User: The target is a DUF4065 domain-containing protein from Sphaerotilaceae: MPYSPAIVANAVLYRAKQHGLYVSHLKLQKLMFFTHAWRLALHNRAAVEERPEAWEYGPIFSTLYHRLKGSGHEQLRDYIATVQPQTNAYAELMPSPGDAGFWRILDQVVDRYGPLNALQLCTMSHQPGGAWDQARKLKQATIPDETIRSCFREMLK

The starting design is an 89-residue minibinder: MLTAEEVIEKLKKKGFEAYYNKHNDTVTIFYFLDPKIKDPNSENAIVFLWYDLKTGEYILVPGSEKLIDEKTKKLLDELIKEYKVKILK

The predicted pose of the binder on its target:
């Protein structure tokens, strides 16, 4: 089962904190996109339950964007809370610890992309012929999972 | 196989800013957008090149050449002539 954007974001923030990495909102969005993309390419499963939108500065999970848009370029320090409907309590949710496939993908993404800043990750997401580029040229609001899977599987060849 | 210290020393002699990354066992090469702020863990730091200590290979971050200055591009071009460089996927 894919996770909400907030849950995947918390996993990224958790691993980034363990590595001492600086993570701004835009960098978080890109690391989530690469986690989603490689999960699709390697495991044929979505990591995030919503499709990213093809914005000028790369793929964005828009529901999370609107929750975090006041953060600017600063490091994100807090996990993202979800309001539980029955109690109105806030909880900082994580993917299941037993979802080894998800965590393996995230660990690879953090190792590979974590050292890069938001501008560099944005540039990589703009690769000509890639998933974002195709959606932009076709004027699609969202980037289909199959487009993402196909483009990232092609990078394995 | 070279040690991290040997690779860092060689790269610094060539004029690069190089640091060991213990989490993926690489020597990471940075370009600082503002040269007065040499913080590798910031938005000011561009990681354009890695040395993978396990494989002995240099790995170039695609598109990074657009973000570094002409002096650093020249250093990178000289390194590419000397060593095989792979592209980060």
């Amino acid at each position: 089962m894919p996770y909400s954007p907030a849950i995947v974001a918390n996993a990224v923030l958790y691993r980034a904190k363990q590595h001492g990495l600086y993570v701004s909102h835009l960098k978080l969005q890109k690391l989530m996109f690469f986690t989603h993309a490689w999960r699709l390419a390697l495991h044929n499963r979505a990591a995030v339950e919503e499709r990213p939108e093809a914005w000028e500065y790369g793929p964005i999970f828009s529901t999370l964007y609107h929750r975090l848009k006041g953060s600017g370029h600063e490091q994100l320090r807090d996990y993202i809370a979800t309001v539980q409907p029955q109690t109105n309590a806030y909880a900082e949710l994580m993917p299941s610890p037993g979802d080894a496939g998800f965590w393996r993908i995230l660990d690879q993404v953090v190792d590979r992309y974590g050292p890069l800043n938001a501008l560099q990750l944005c540039t990589m997401s703009h690769q000509p012929g890639g998933a974002w580029d195709q959606a932009r040229k076709l004027k699609q609001a969202t980037i289909p999972d199959e487009t993402i899977r196909s483009c990232f599987r092609e990078m394995l060849k | 196989m070279l040690t991290a210290e040997e690779v860092i020393e060689k790269l610094k002699k060539k004029g690069f800013e190089a640091y060991y990354n213990k989490h993926n066992d690489t020597v990471t090469i940075f370009y600082f957008l503002d040269p007065k702020i040499k913080d590798p863990n910031s938005e000011n730091a561009i990681v354009f090149l890695w040395y993978d200590l396990k494989t002995g290979e240099y790995i170039l971050v695609p598109g990074s050449e657009k973000l570094i200055d002409e002096k650093t591009k020249k250093l990178l071009d000289e390194l590419i002539k000397e060593y095989k460089v792979k592209i980060l996927k």

How does it sit on the target?

Advisor: The binder's third strand, through A45, I46 and V47, lies against target P115, L116, N117 and Q120. Binder loop residues N41 and E43 reach the region around target Y22, while the terminal L88 and K89 meet target R112, Y113, M124 and M155. All structures and binding changes here are computed predictions, not measurements.

User: The first round makes K89M. I claim it binds better than the start. Agree or disagree?

Advisor: Disagree; predicted binding is about equal. Methionine gives up lysine's hydrogen bond to the backbone of target M155 and adds nonpolar contact with target W38 and L156. The loss and gain may cancel, and the starting design stays.

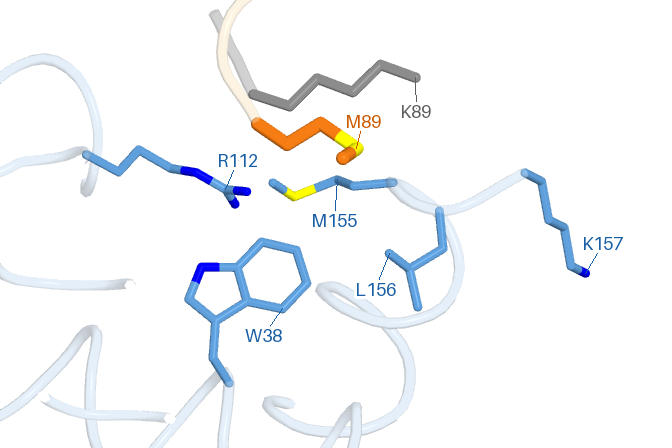
K89M near target W38, M155 and L156, with the old side chain gray, the new one orange and target residues blue. In every panel, a dashed line is a polar contact in that particular model; the text follows the consensus of the predictions, so the two can differ.

User: Does N24H with N41V improve binding, or is it a liability?

Advisor: It's a large predicted liability. Both asparagines hydrogen-bond to the target backbone, binder N24 at D111 and binder N41 at G20 and Y22. Valine's side chain cannot make such bonds, but the variant has no reliable placement, and either change could be responsible.

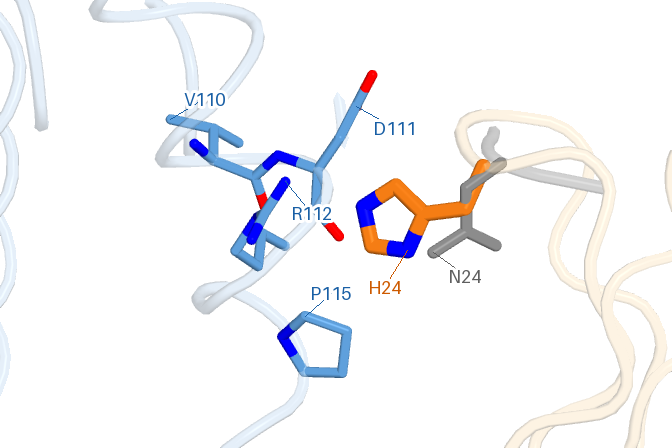
N24H near target D111 and R112, with the variant laid onto the earlier design's pose.

User: Would A45F with L88E help or hurt the interaction?

Advisor: Hurt, badly, in the prediction. Binder A45 originally bonds through its backbone to target N117, and binder L88 rests against target R112 and M124. A bulky ring might crowd the strand, or a charge might spoil leucine's packing, but the modelled complex is too uncertain to say.

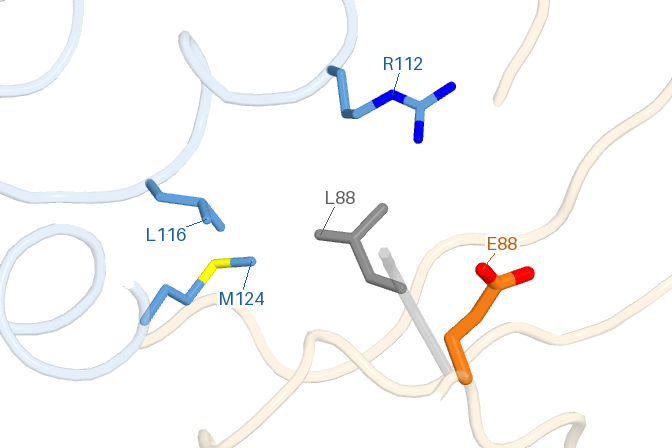
L88E near target R112, L116 and M124, overlaid on the earlier design's pose.

User: With N41F and K89E, does the binder hold the target less or more avidly?

Advisor: Less avidly, as modelled. F41 only grazes target Y22, losing asparagine's hydrogen bonds, and binder A45 loses its bond to target N117. E89 trades the bond to target M155 for a backbone bond to target R112. The loosened loop is a plausible cause, though the changes aren't separated.

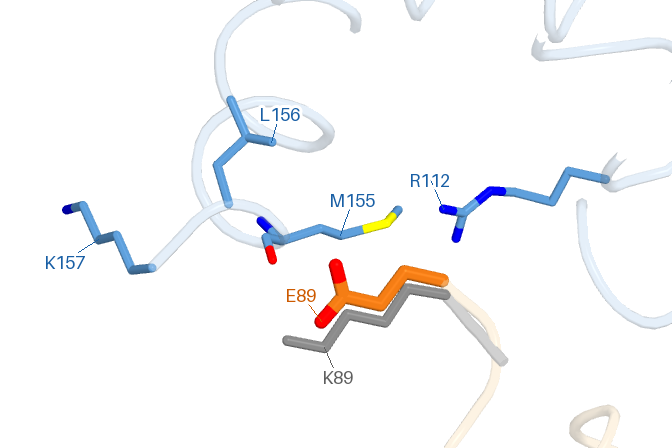
K89E beside target R112, M155 and L156.

User: Does L49A with K89F compromise recognition of the target?

Advisor: No, predicted recognition improves, and this becomes the best design so far. F89 lies against target W38, M155 and L156, while its backbone bonds to target R112 and Y113. An aromatic ring plausibly suits that nonpolar patch. Binder position 49 has no persistent target contact before or after, but may still contribute.

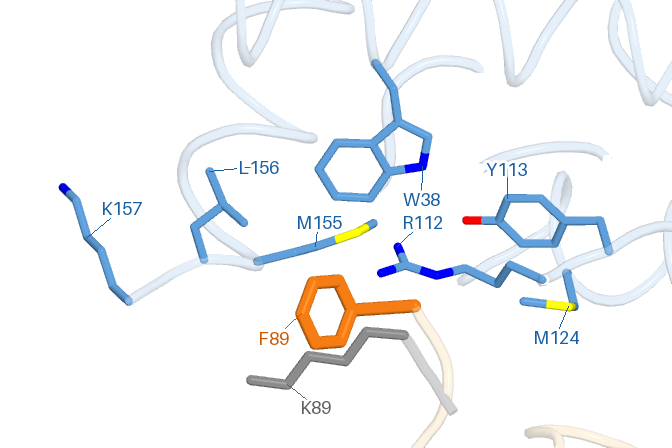
K89F among target W38, R112, Y113, M155 and L156.

User: What happens to affinity when N41E and E43L are added to that design?

Advisor: Predicted affinity falls steeply, leaving no dependable binding arrangement. Binder E43 normally touches target Y22 and hydrogen-bonds to target N117 and A118. Replacing it along with N41 probably strips the loop of polar groups that fit the target backbone.

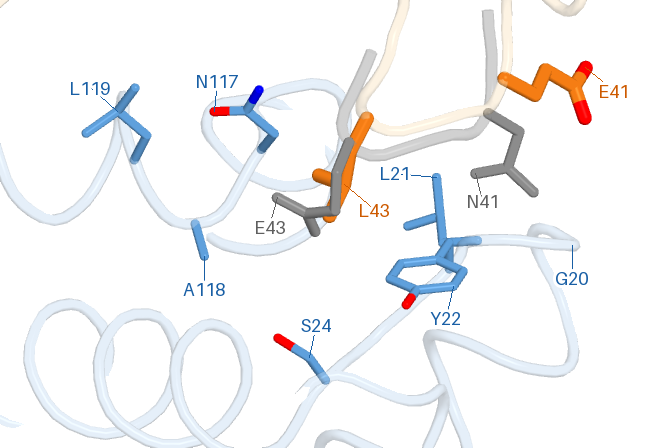
N41E and E43L near target G20, Y22, N117 and A118, superimposed on the earlier design's pose.

User: Claim: N41Y alone binds better than the best design so far. Agree or disagree?

Advisor: Disagree; it's predicted to bind worse. Y41 makes a backbone-to-backbone bond with target Y22, but loses the bond to target G20 and the packing against L21 and Y22. Binder A45's bond to target N117 also goes. Asparagine's small amide seems to fit this target loop better than a large ring.

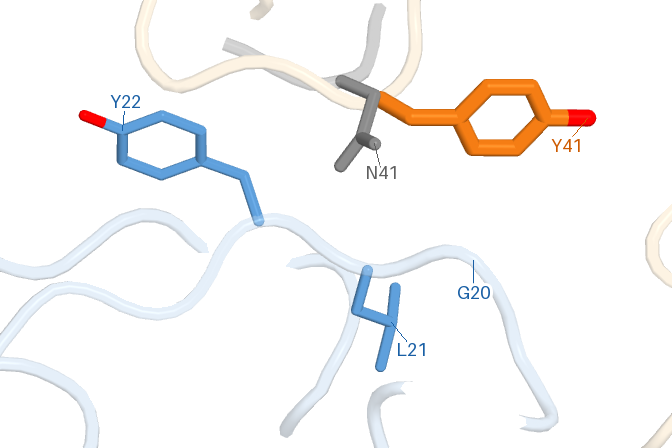
N41Y beside target G20, L21 and Y22.

User: Is V61L with P62L an improvement or a liability?

Advisor: A severe liability in the prediction, with no trustworthy docking. Before the changes, binder V61 contacts target L116 and binder P62 contacts target M124. Leucine keeps both positions nonpolar, so size, shape or proline's rigidity may be what matters.

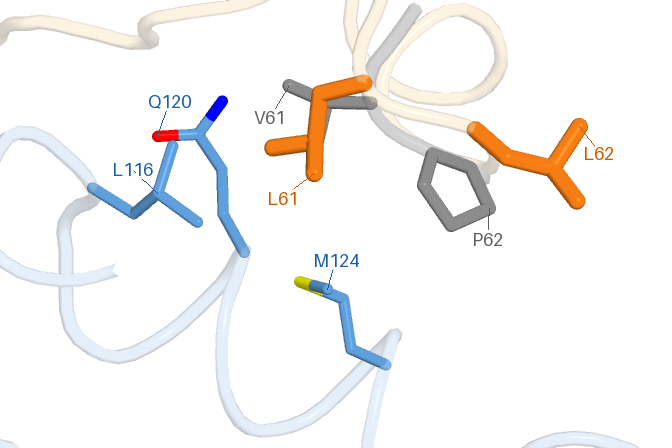
V61L and P62L near target L116, Q120 and M124.

User: Would E17D with S64A help or hurt?

Advisor: Help, according to the prediction, and both carry forward. Binder position 17 makes no lasting target contact, and position 64 only brushes target Q120 with either side chain. Binder A45 even loses its bond to target N117. The contacts don't explain this gain.

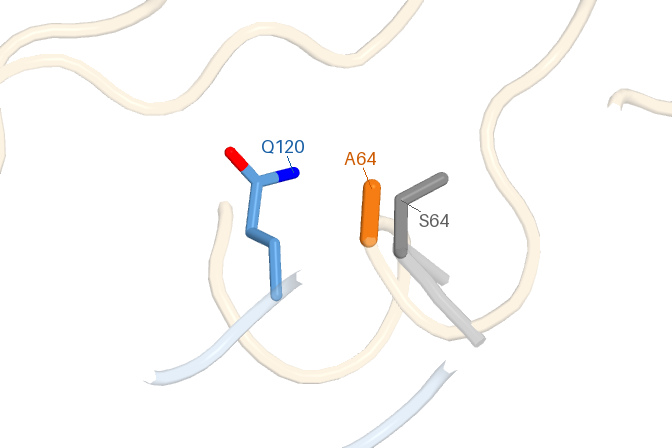
S64A near target Q120.

User: Does the I46A variant bind less or more avidly than this updated design?

Advisor: Far less avidly, as computed, and its position on the target becomes uncertain. Binder I46 leans against target Q120 from the middle of the contacting strand. Alanine removes most of that branched side chain, which probably supports the interface, the strand itself, or both.

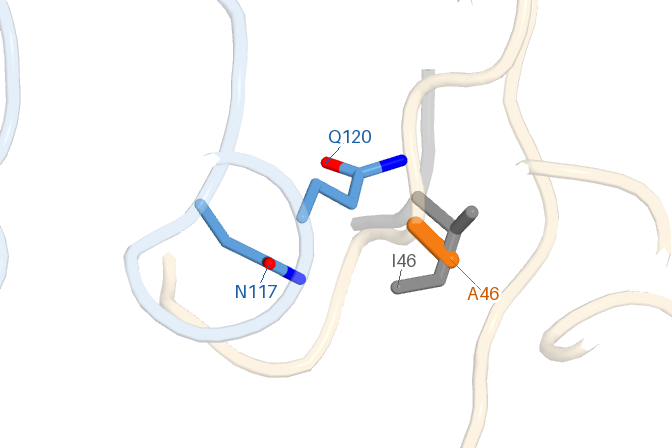
I46A beside target N117 and Q120.

User: Does H23T with E43L compromise recognition?

Advisor: Yes, predicted recognition suffers greatly. T23 keeps contact with target H19 and adds a hydrogen bond to it, but L43 loses glutamate's contacts with target Y22 and A118. The unchanged binder N41 also loses its bonds to target G20 and Y22, suggesting that E43 helps hold the whole loop in place.

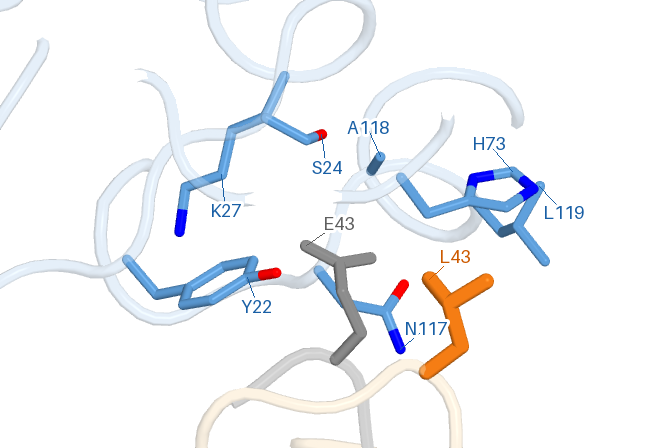
E43L near target Y22, N117 and A118.

User: What happens to affinity with N21S and A45Q?

Advisor: Modelled affinity falls sharply. Binder position 21 loses a faint contact with target P115, while Q45 restores the backbone bond to target N117. Binder N41, however, loses its hydrogen bonds and its contact with target L21. The damage may therefore come indirectly, through that loop.

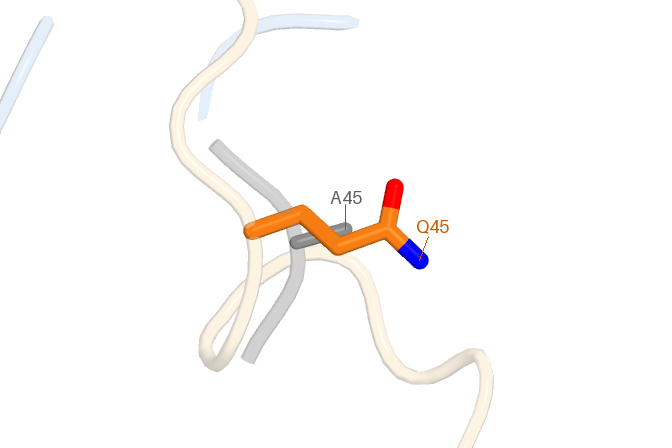
A45Q, with no target residue close enough to be drawn.

User: Claim: E43F with G63N makes a better binder. Agree or disagree?

Advisor: Disagree; it's expected to bind far worse. Phenylalanine's side chain cannot reproduce binder E43's hydrogen bond to target A118. Binder G63 only skims target T123, but glycine may allow a turn that asparagine strains. With no credible complex for the variant, both explanations are tentative.

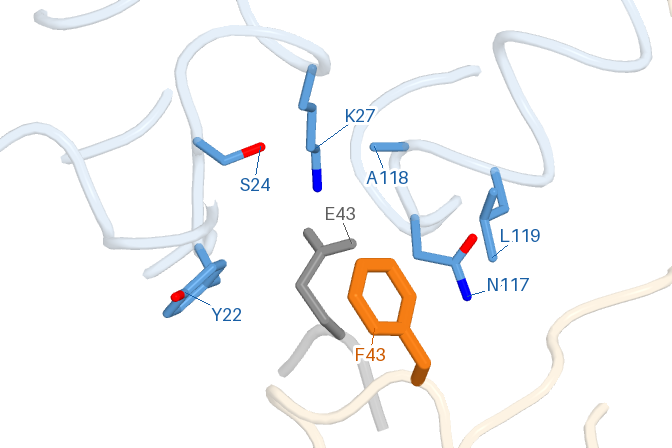
E43F near target Y22, N117 and A118.

User: Does W50F improve binding, or is it a liability?

Advisor: It improves predicted binding and joins the best design so far. Tryptophan hardly reaches target R112, whereas phenylalanine settles against target P115 and L116. Binder L88 also gains contact with L116, and binder A45 regains its bond to target N117. The smaller ring seems to seat better on this nonpolar surface.

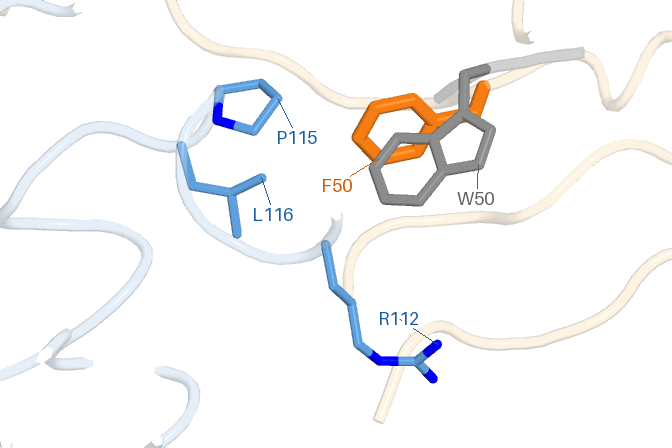
W50F beside target R112, P115 and L116.

User: Would L67F with F89H help or hurt?

Advisor: Neither, really, in the prediction, so they aren't kept. F67 retains contact with target L119 and adds Q120. H89 keeps target Y113 and M155 as partners but loses W38 and the bond to R112. A gain may offset a loss, or both may matter little.

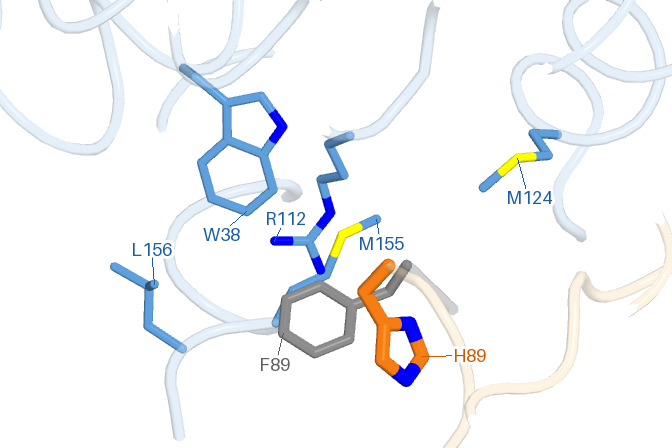
F89H near target W38, R112 and M155.

User: With N41P and V47Y, is binding less or more avid?

Advisor: Much less avid, as modelled, with no convincing placement. Proline cannot donate binder N41's hydrogen bonds. Binder V47 fits against target P115 and L116 while its backbone bonds to target Q120, and tyrosine may be too large there. Either change could account for the drop.

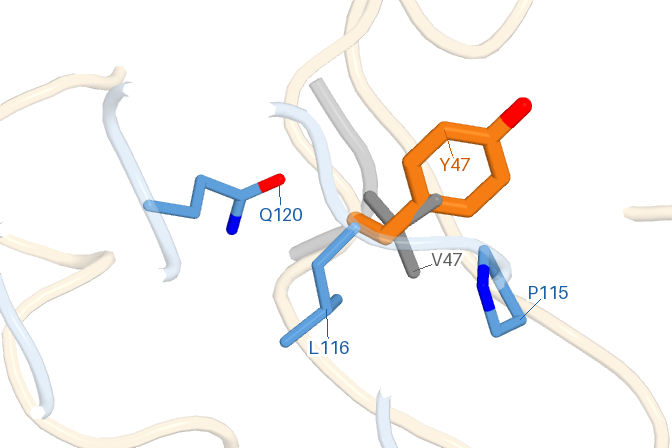
V47Y near target P115, L116 and Q120.

User: Which design is best overall?

Advisor: The one carrying E17D, L49A, W50F, S64A and K89F, which is predicted to bind far better than the start, with a confidently modelled interface: MLTAEEVIEKLKKKGFDAYYNKHNDTVTIFYFLDPKIKDPNSENAIVFAFYDLKTGEYILVPGAEKLIDEKTKKLLDELIKEYKVKILF

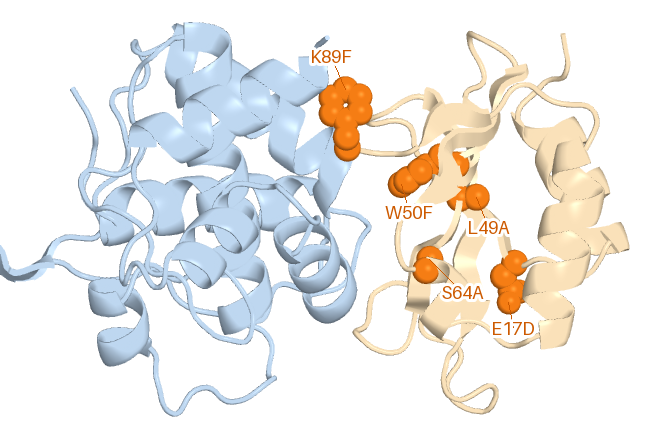
The final complex, with the target pale blue, the binder pale orange and side chains that differ from the start as orange spheres.

User: What does this target want from a binder?

Advisor: The predictions favor polar side chains where the target offers its backbone: binder N41 for target G20 and Y22, binder E43 for target A118, and probably binder N24 for target D111.

They also favor closely fitted nonpolar groups along target P115 to M124, supplied by binder I46, V47, F50, V61, P62, L67 and L88. Phenylalanine at binder position 89 appears to suit target W38 and M155, though that position seems more tolerant. The evidence is cleanest for N41, I46 and F50, where single changes shift the outcome.

The predictions argue against trimming binder I46 or putting rings or nonpolar side chains at 41 and 43. Less certainly, because those changes come in pairs, they also disfavor extra bulk at 45, 47, 61 and 62, and a negative charge at 88.